Tuning a nanobody against an archaeal NAC domain

The starting design is a 124-residue nanobody (VHH) modelled on the NAC-A/B domain of the nascent polypeptide-associated complex protein from Methanosarcina acetivorans. All structures and effects described here are computed predictions, judged at the binding interface, and none is measured.

Target: GMNPAKMKQMMKQMGIDVKELKDVKEVIIKTADSNIVIENANVTIMTVQGSETYQIVGDAKEVPKSLEI

Starting nanobody: QVQLVESGGGLVQPGGSLRLSCAASGFTFSSYNMAWFRQAPGKEREGVSWLLVIGGAKTYVDSVKDRFTISRHNANNTVYLQMNMLKPEDTAIYYCAALKILIDGGKISILEYWGQGTQVTVSS

A model of the two together, with the target as the first chain:
């Protein structure tokens, strides 16, 4: 496999910035029908041309909207 | 059982065009960034183009900007690299890669799959 630090350097040379969002306790994705909750998620942010993309890894749980209160 | 198979390489004259294809199987195509890398003789492998999984953003190394175009066709799990206005310095083995980058507590981890490579030679 490629050296991780070298990979990050090559990505930056191509205009891709990569960083960690630390200490994430939960991610909540609200949809029309339900919420998706991901606890203790690992979140990596990739930024390209000013646009941020969030990569989220963790166990997702779907929660009905009525419990959102 | 993950497979990335490149095709479309060959010998072409300066100013010519080639289209590389990368057929993917054995993994969730939509969950990985797809990229092309290249390695010229005597040089380290370098990134050529990335297609980000979320948002579909495309990036290119400066030396190929405005000449190369990356694209994906989800129906057949294929990524393409259209290479126009080819120059002798584009001569290299081109590799398709599927990449997922994770940073956890400051530690970078890379989930990576690579194809076998396809030779592109640009010569008079």

Numbering is sequential along each chain and follows no antibody scheme. The target offers a methionine-rich helical region and a set of strands. Binder F37, W50, L99 and I110 gather around target M7 in the helical region, while CDR2 rests against target V48 and T53. CDR3 runs along the strands, making backbone hydrogen bonds to target Q55, N42, T44 and E20. This is the first working design.

The T59→D, I101→F variant is predicted to lose affinity and is set aside. In CDR2, T59 lies against target I16 and V48, while I101 in CDR3 touches target M11 and hydrogen-bonds through its backbone to target Q55. The variant cannot be placed reliably. A charge beside hydrophobic residues or an oversized ring could each be responsible.

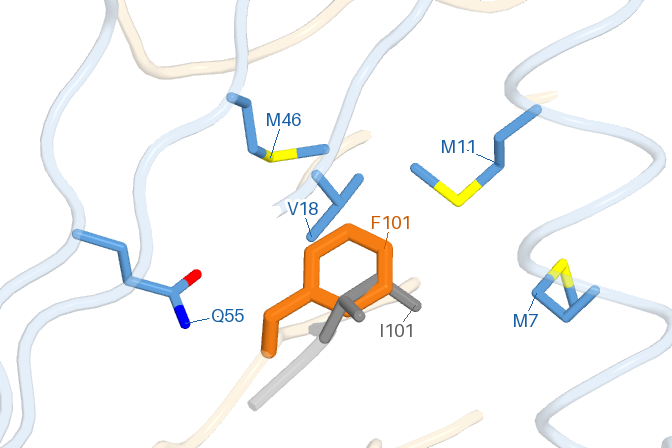
I101→F laid onto the earlier pose near target M7, M11, V18, M46 and Q55, with the old side chain gray, the new one orange and the target residues blue. These views use one predicted model apiece and draw its polar contacts as dashes; the text counts only contacts that most of the models share.

With I54→V and G106→R, predicted affinity roughly matches the working design, which stays unchanged. Arginine trades the backbone hydrogen bond to target E20 for a salt bridge, while the shorter valine leaves target T53 for V48. The pose shifts and binder E44 loses its salt bridge to target K6, so gains and losses may cancel.

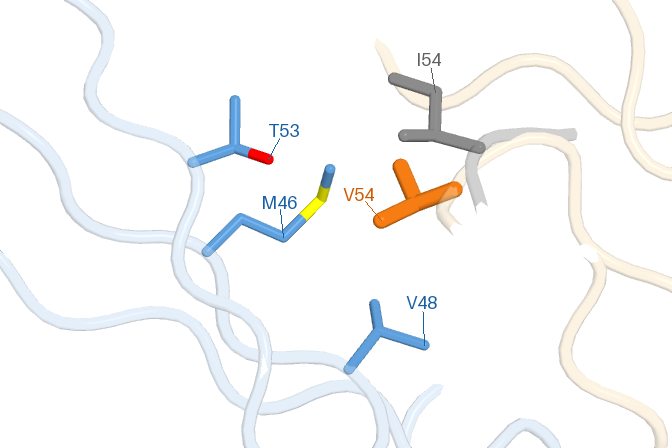
I54→V near target M46, V48 and T53, with the old binder laid onto the new pose.

Incorporating L99→A and G105→K is expected to leave affinity about the same, and neither is kept. In CDR3, alanine gives up leucine's contact with target M7, and lysine only grazes target N42 where glycine bonded to target E20. The binder settles differently, and new packing on target M14, I16 and V18 may compensate.

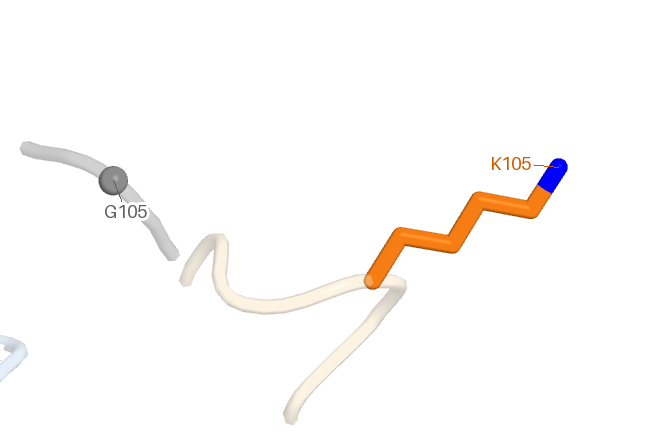
G105→K, with the old binder laid onto the new pose.

The L102→E variant keeps about the same predicted affinity and is not adopted. This CDR3 leucine only brushes target N42, T44, Q55 and V57, and glutamate finds no lasting partner there. Apparently little is lost by removing such a loosely engaged side chain.

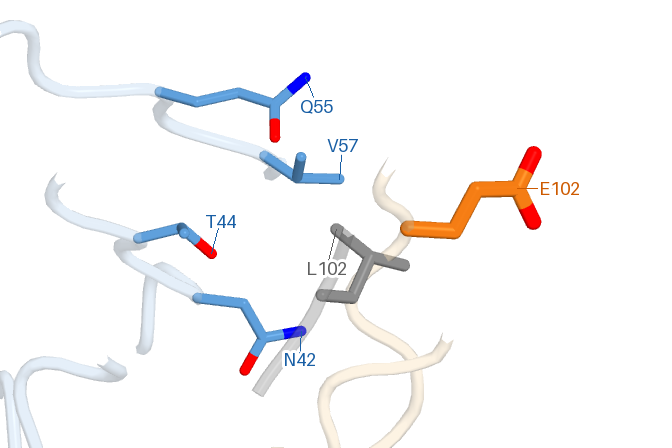
L102→E near target N42, T44, Q55 and V57.

With G105→D and E112→D, computed affinity is about level with the working design, which is retained. Both CDR3 positions preserve their hydrogen bonds, 105 to target E20 and 112 to the backbone of target M2. That may explain the tolerance, although the shorter D112 no longer rests on target G1.

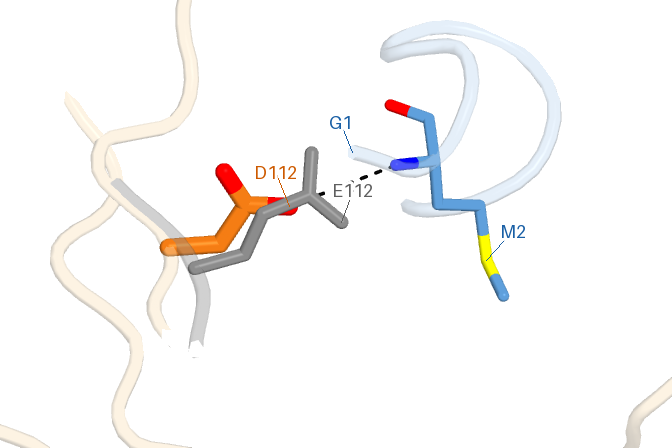
E112→D near target G1 and M2.

Incorporating G106→H is predicted to make little difference to affinity, so glycine stays. Histidine lies against target E20 and hydrogen-bonds to it, replacing glycine's backbone bond. The pose shifts, with binder contacts lost at target M7 and M11 and gained at Q13 and M14, seemingly an even exchange.

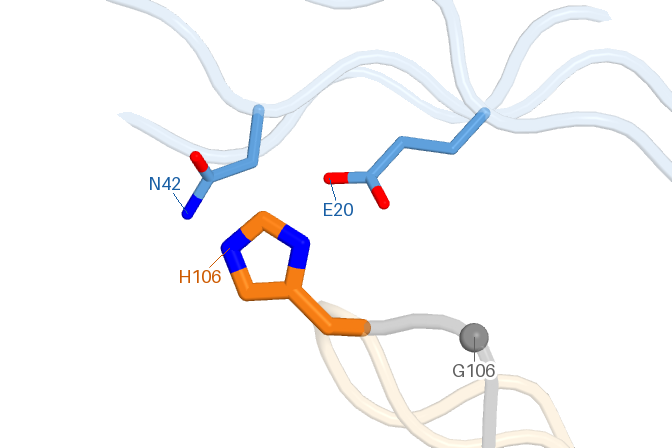
G106→H near target E20 and N42, with the old binder laid onto the new pose.

The L102→R variant gains a great deal of predicted affinity and becomes the working design. Where leucine skimmed the strands, arginine hydrogen-bonds to target N42 and packs against N42 and V57. Its long aliphatic stem and hydrogen-donating tip appear to suit this partly polar, partly hydrophobic patch. Binder D104 also gains a bond to target N42, and binder L52 and I101 reach target M46, although binder I54 lets go of target T53.

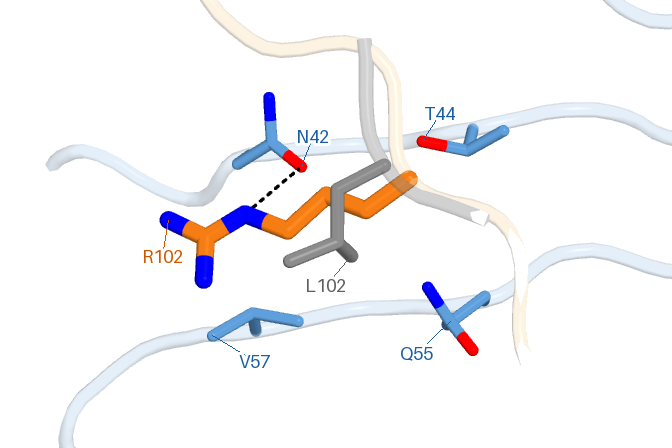
L102→R near target N42, T44, Q55 and V57.

With L52→K and G106→T, predicted affinity falls far below the working design, and both are discarded. In CDR2, lysine trades leucine's contact with target M46 for hydrogen bonds to target S51 and T53. Threonine loses glycine's backbone bond to target E20, and binder R102 loses its bond to target N42 and its packing on V57. The new polar contacts seem not to repay the disturbance to CDR3, but neither mutation can be blamed alone.

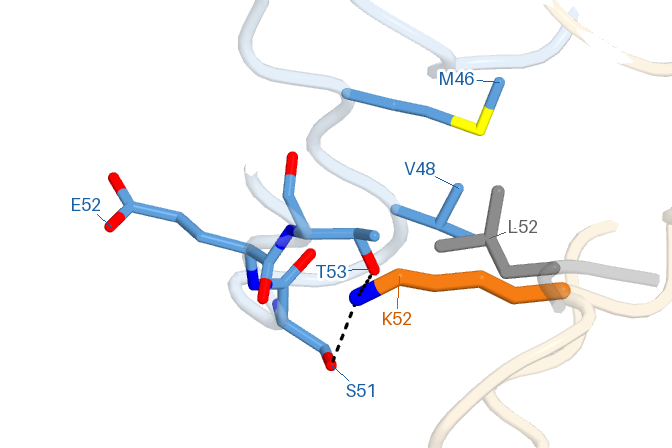
L52→K near target M46, V48, S51, E52 and T53.

Incorporating K100→A is expected to reduce affinity, so lysine stays. This CDR3 residue touches target Q55 only lightly, and alanine makes no consistent contact. Framework W114 also parts from target M2, but these small changes do not clearly explain the loss.

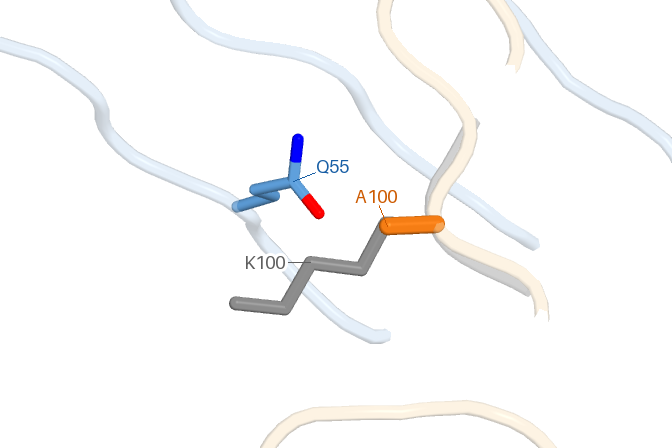
K100→A near target Q55.

The N33→L, I110→M variant gains predicted affinity, and both mutations join R102 in the working design. In CDR1, asparagine hardly reached target M46, whereas leucine packs against target I16 and M46, plausibly a better match for these nonpolar side chains. Methionine in CDR3 keeps isoleucine's contacts with target P4 and M7. Binder W50 also moves from target M7 and M11 to M14. The contributions of the two mutations cannot be separated.

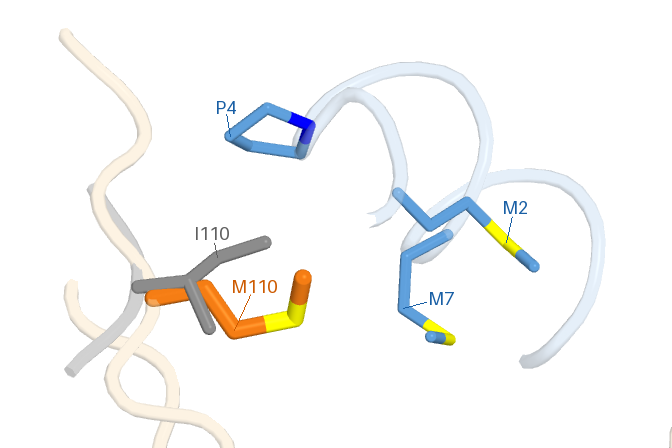
I110→M near target M2, P4 and M7.

With the reversion R102→L, computed affinity decreases relative to the working design, so arginine is retained. The hydrogen bond to target N42 and the packing on V57 give way to leucine's glancing contacts. This supports the value of arginine in a second sequence background.

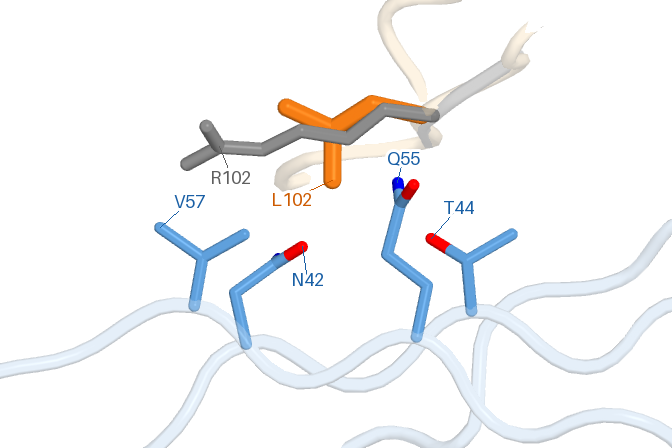
R102→L near target N42, T44, Q55 and V57.

Incorporating G105→A is predicted to reduce affinity sharply, and it is rejected. Glycine makes a backbone hydrogen bond to target E20, while the alanine variant has no dependable pose. Size alone is a poor explanation, since lysine and aspartate were tolerated here in earlier pairs. The loop may have become less forgiving in the present working design.

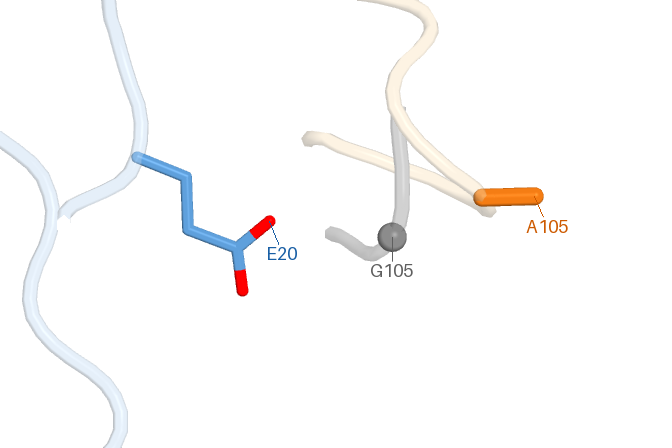
G105→A near target E20.

The L52→Y variant loses much predicted affinity and is dropped. Leucine sits against target V48 and T53, and with tyrosine the complex cannot be modelled with confidence. A rigid ring with a polar tip may fit this strand surface poorly, though there are no new contacts to confirm it.

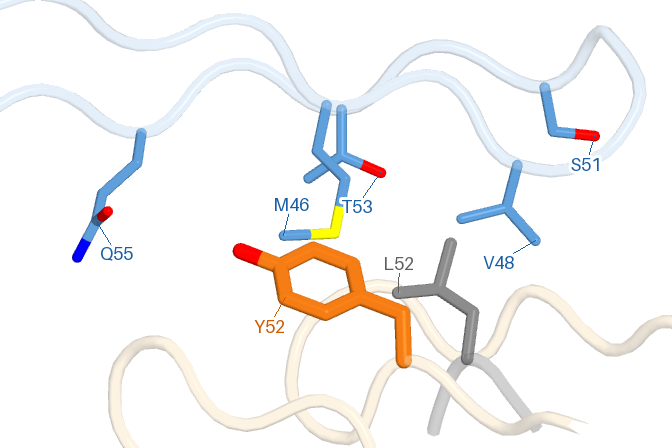
L52→Y near target M46, V48, S51, T53 and Q55.

With T59→I, predicted affinity drops steeply relative to the working design, which keeps threonine. T59 now hydrogen-bonds to the backbone of target M14 while touching target I16. The variant's placement is uncertain, but isoleucine lacks the hydroxyl for that bond, as did the earlier aspartate, suggesting that a small hydrogen-bond donor suits this site.

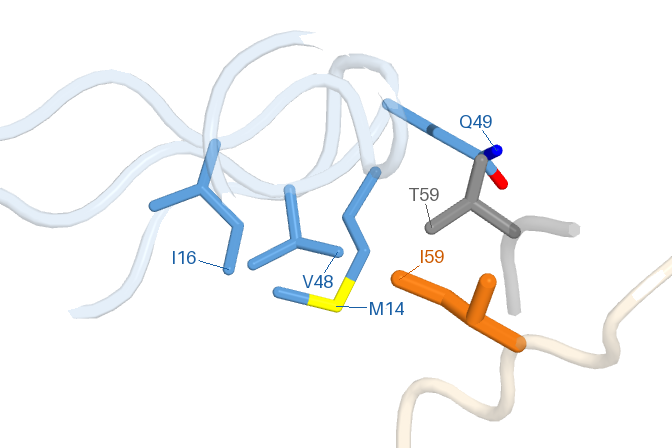
T59→I near target M14, I16, V48 and Q49.

Incorporating G106→S and I108→G is expected to reduce affinity greatly, and neither is carried forward. G106 bonds through its backbone to target E20, and I108 covers target P4, A5 and K8. No convincing pose emerges for the variant. Removing isoleucine's side chain probably costs packing on the helix, but serine may contribute too.

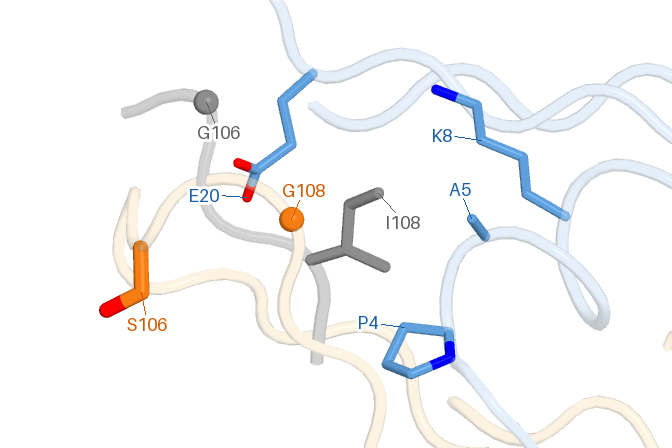
I108→G and G106→S near target P4, A5, K8 and E20.

The D104→W variant loses predicted affinity and is set aside. Aspartate hydrogen-bonds to target N42 but lies near the like-charged target E20. Tryptophan removes that repulsion and packs against target N42 and V57, yet neither it nor binder R102 now hydrogen-bonds to N42. These polar contacts may be worth more than the added bulk.

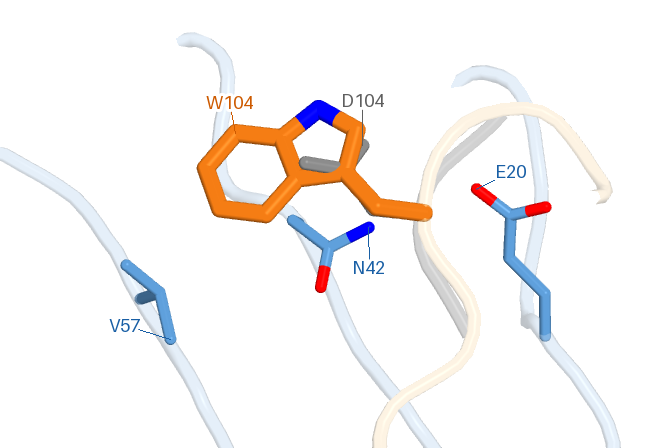
D104→W near target E20, N42 and V57.

With L52→H, computed affinity is far lower than in the working design, so leucine stays. Its packing on target V48 and T53 gives way to an unresolved pose. Together with the lysine and tyrosine designs, this suggests that the site prefers an aliphatic, uncharged side chain.

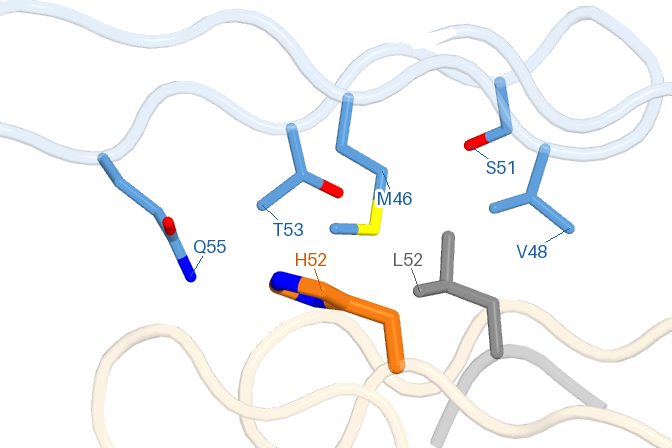
L52→H near target M46, V48, S51, T53 and Q55.

Incorporating I101→L is predicted to boost affinity, and it enters the working design. Leucine retains the contacts with target M11 and V18 and the backbone bond to Q55, and additionally reaches target K8. Binder L33 also gains contact with target M11. Moving the side-chain branch one carbon outward seems to improve the fit between helix and strands without adding volume.

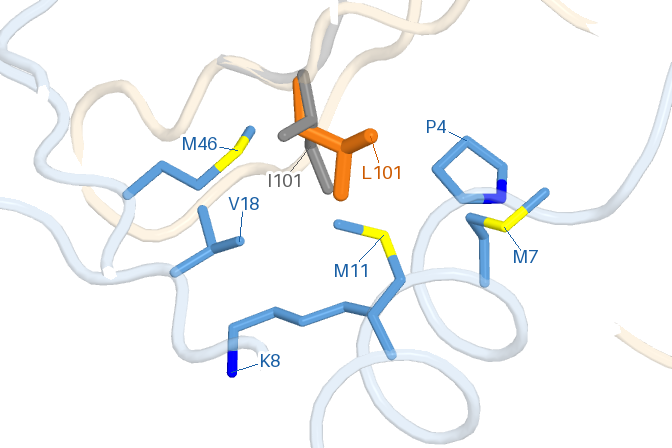
I101→L near target P4, M7, K8, M11, V18 and M46.

The K58→A, E112→D variant suffers a large loss of predicted affinity and is not kept. Position 58 in CDR2 only skirts target V48 and Q49 with either side chain. The shorter D112 loses glutamate's contact with target G1 and its bond to the backbone of M2, while binder L101 leaves target M11 and binder R102 leaves target N42 and V57. CDR3 appears to loosen, but E112→D was tolerated in an earlier pair, so the cause remains open.

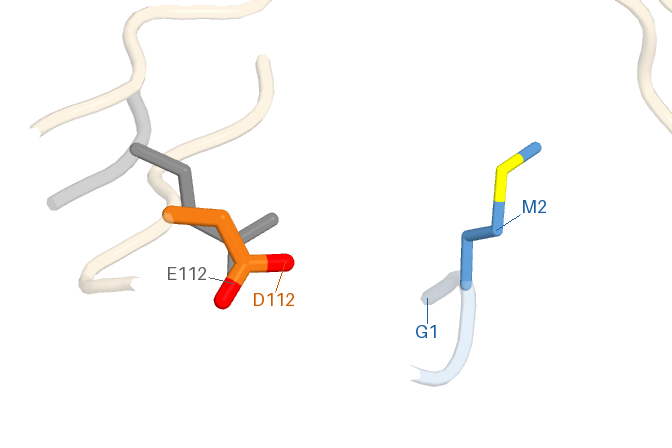
E112→D near target G1 and M2.

The best design overall carries N33→L, I101→L, L102→R and I110→M. It is predicted to bind far better than the starting design, with moderate confidence in the modelled interface.

Final nanobody: QVQLVESGGGLVQPGGSLRLSCAASGFTFSSYLMAWFRQAPGKEREGVSWLLVIGGAKTYVDSVKDRFTISRHNANNTVYLQMNMLKPEDTAIYYCAALKLRIDGGKISMLEYWGQGTQVTVSS

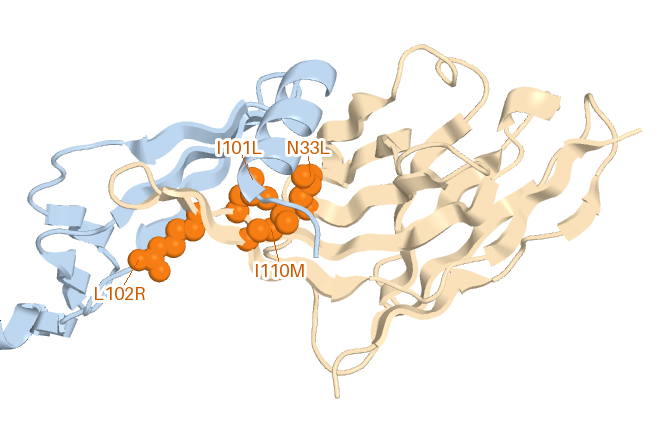
The whole final complex, with the target pale blue, the binder pale orange and the side chains that differ from the start as orange spheres.

The predictions favor a binder that covers the target's methionines with nonpolar side chains and fastens CDR3 to its strands with hydrogen bonds. The clearest preferences are arginine at binder position 102, facing target N42 and V57, and leucine at 101, against target K8, M11 and V18. Binder L33 and M110 are favored as a pair, with F37, W50 and I108 completing the cover of the helical region and I103 bonding through its backbone to target N42 and T44. In CDR2, the models prefer leucine at 52, on target V48 and T53, and threonine at 59, beside the backbone of target M14.

They disfavor rings at binder position 52, isoleucine at 59, alanine at 100 or 105, and tryptophan at 104. Keeping G106, I108 and E112 is prudent, although the losses there come only from paired mutations. Above all, new contacts are not predicted to pay when they come at the expense of the hydrogen bond between binder R102 and target N42.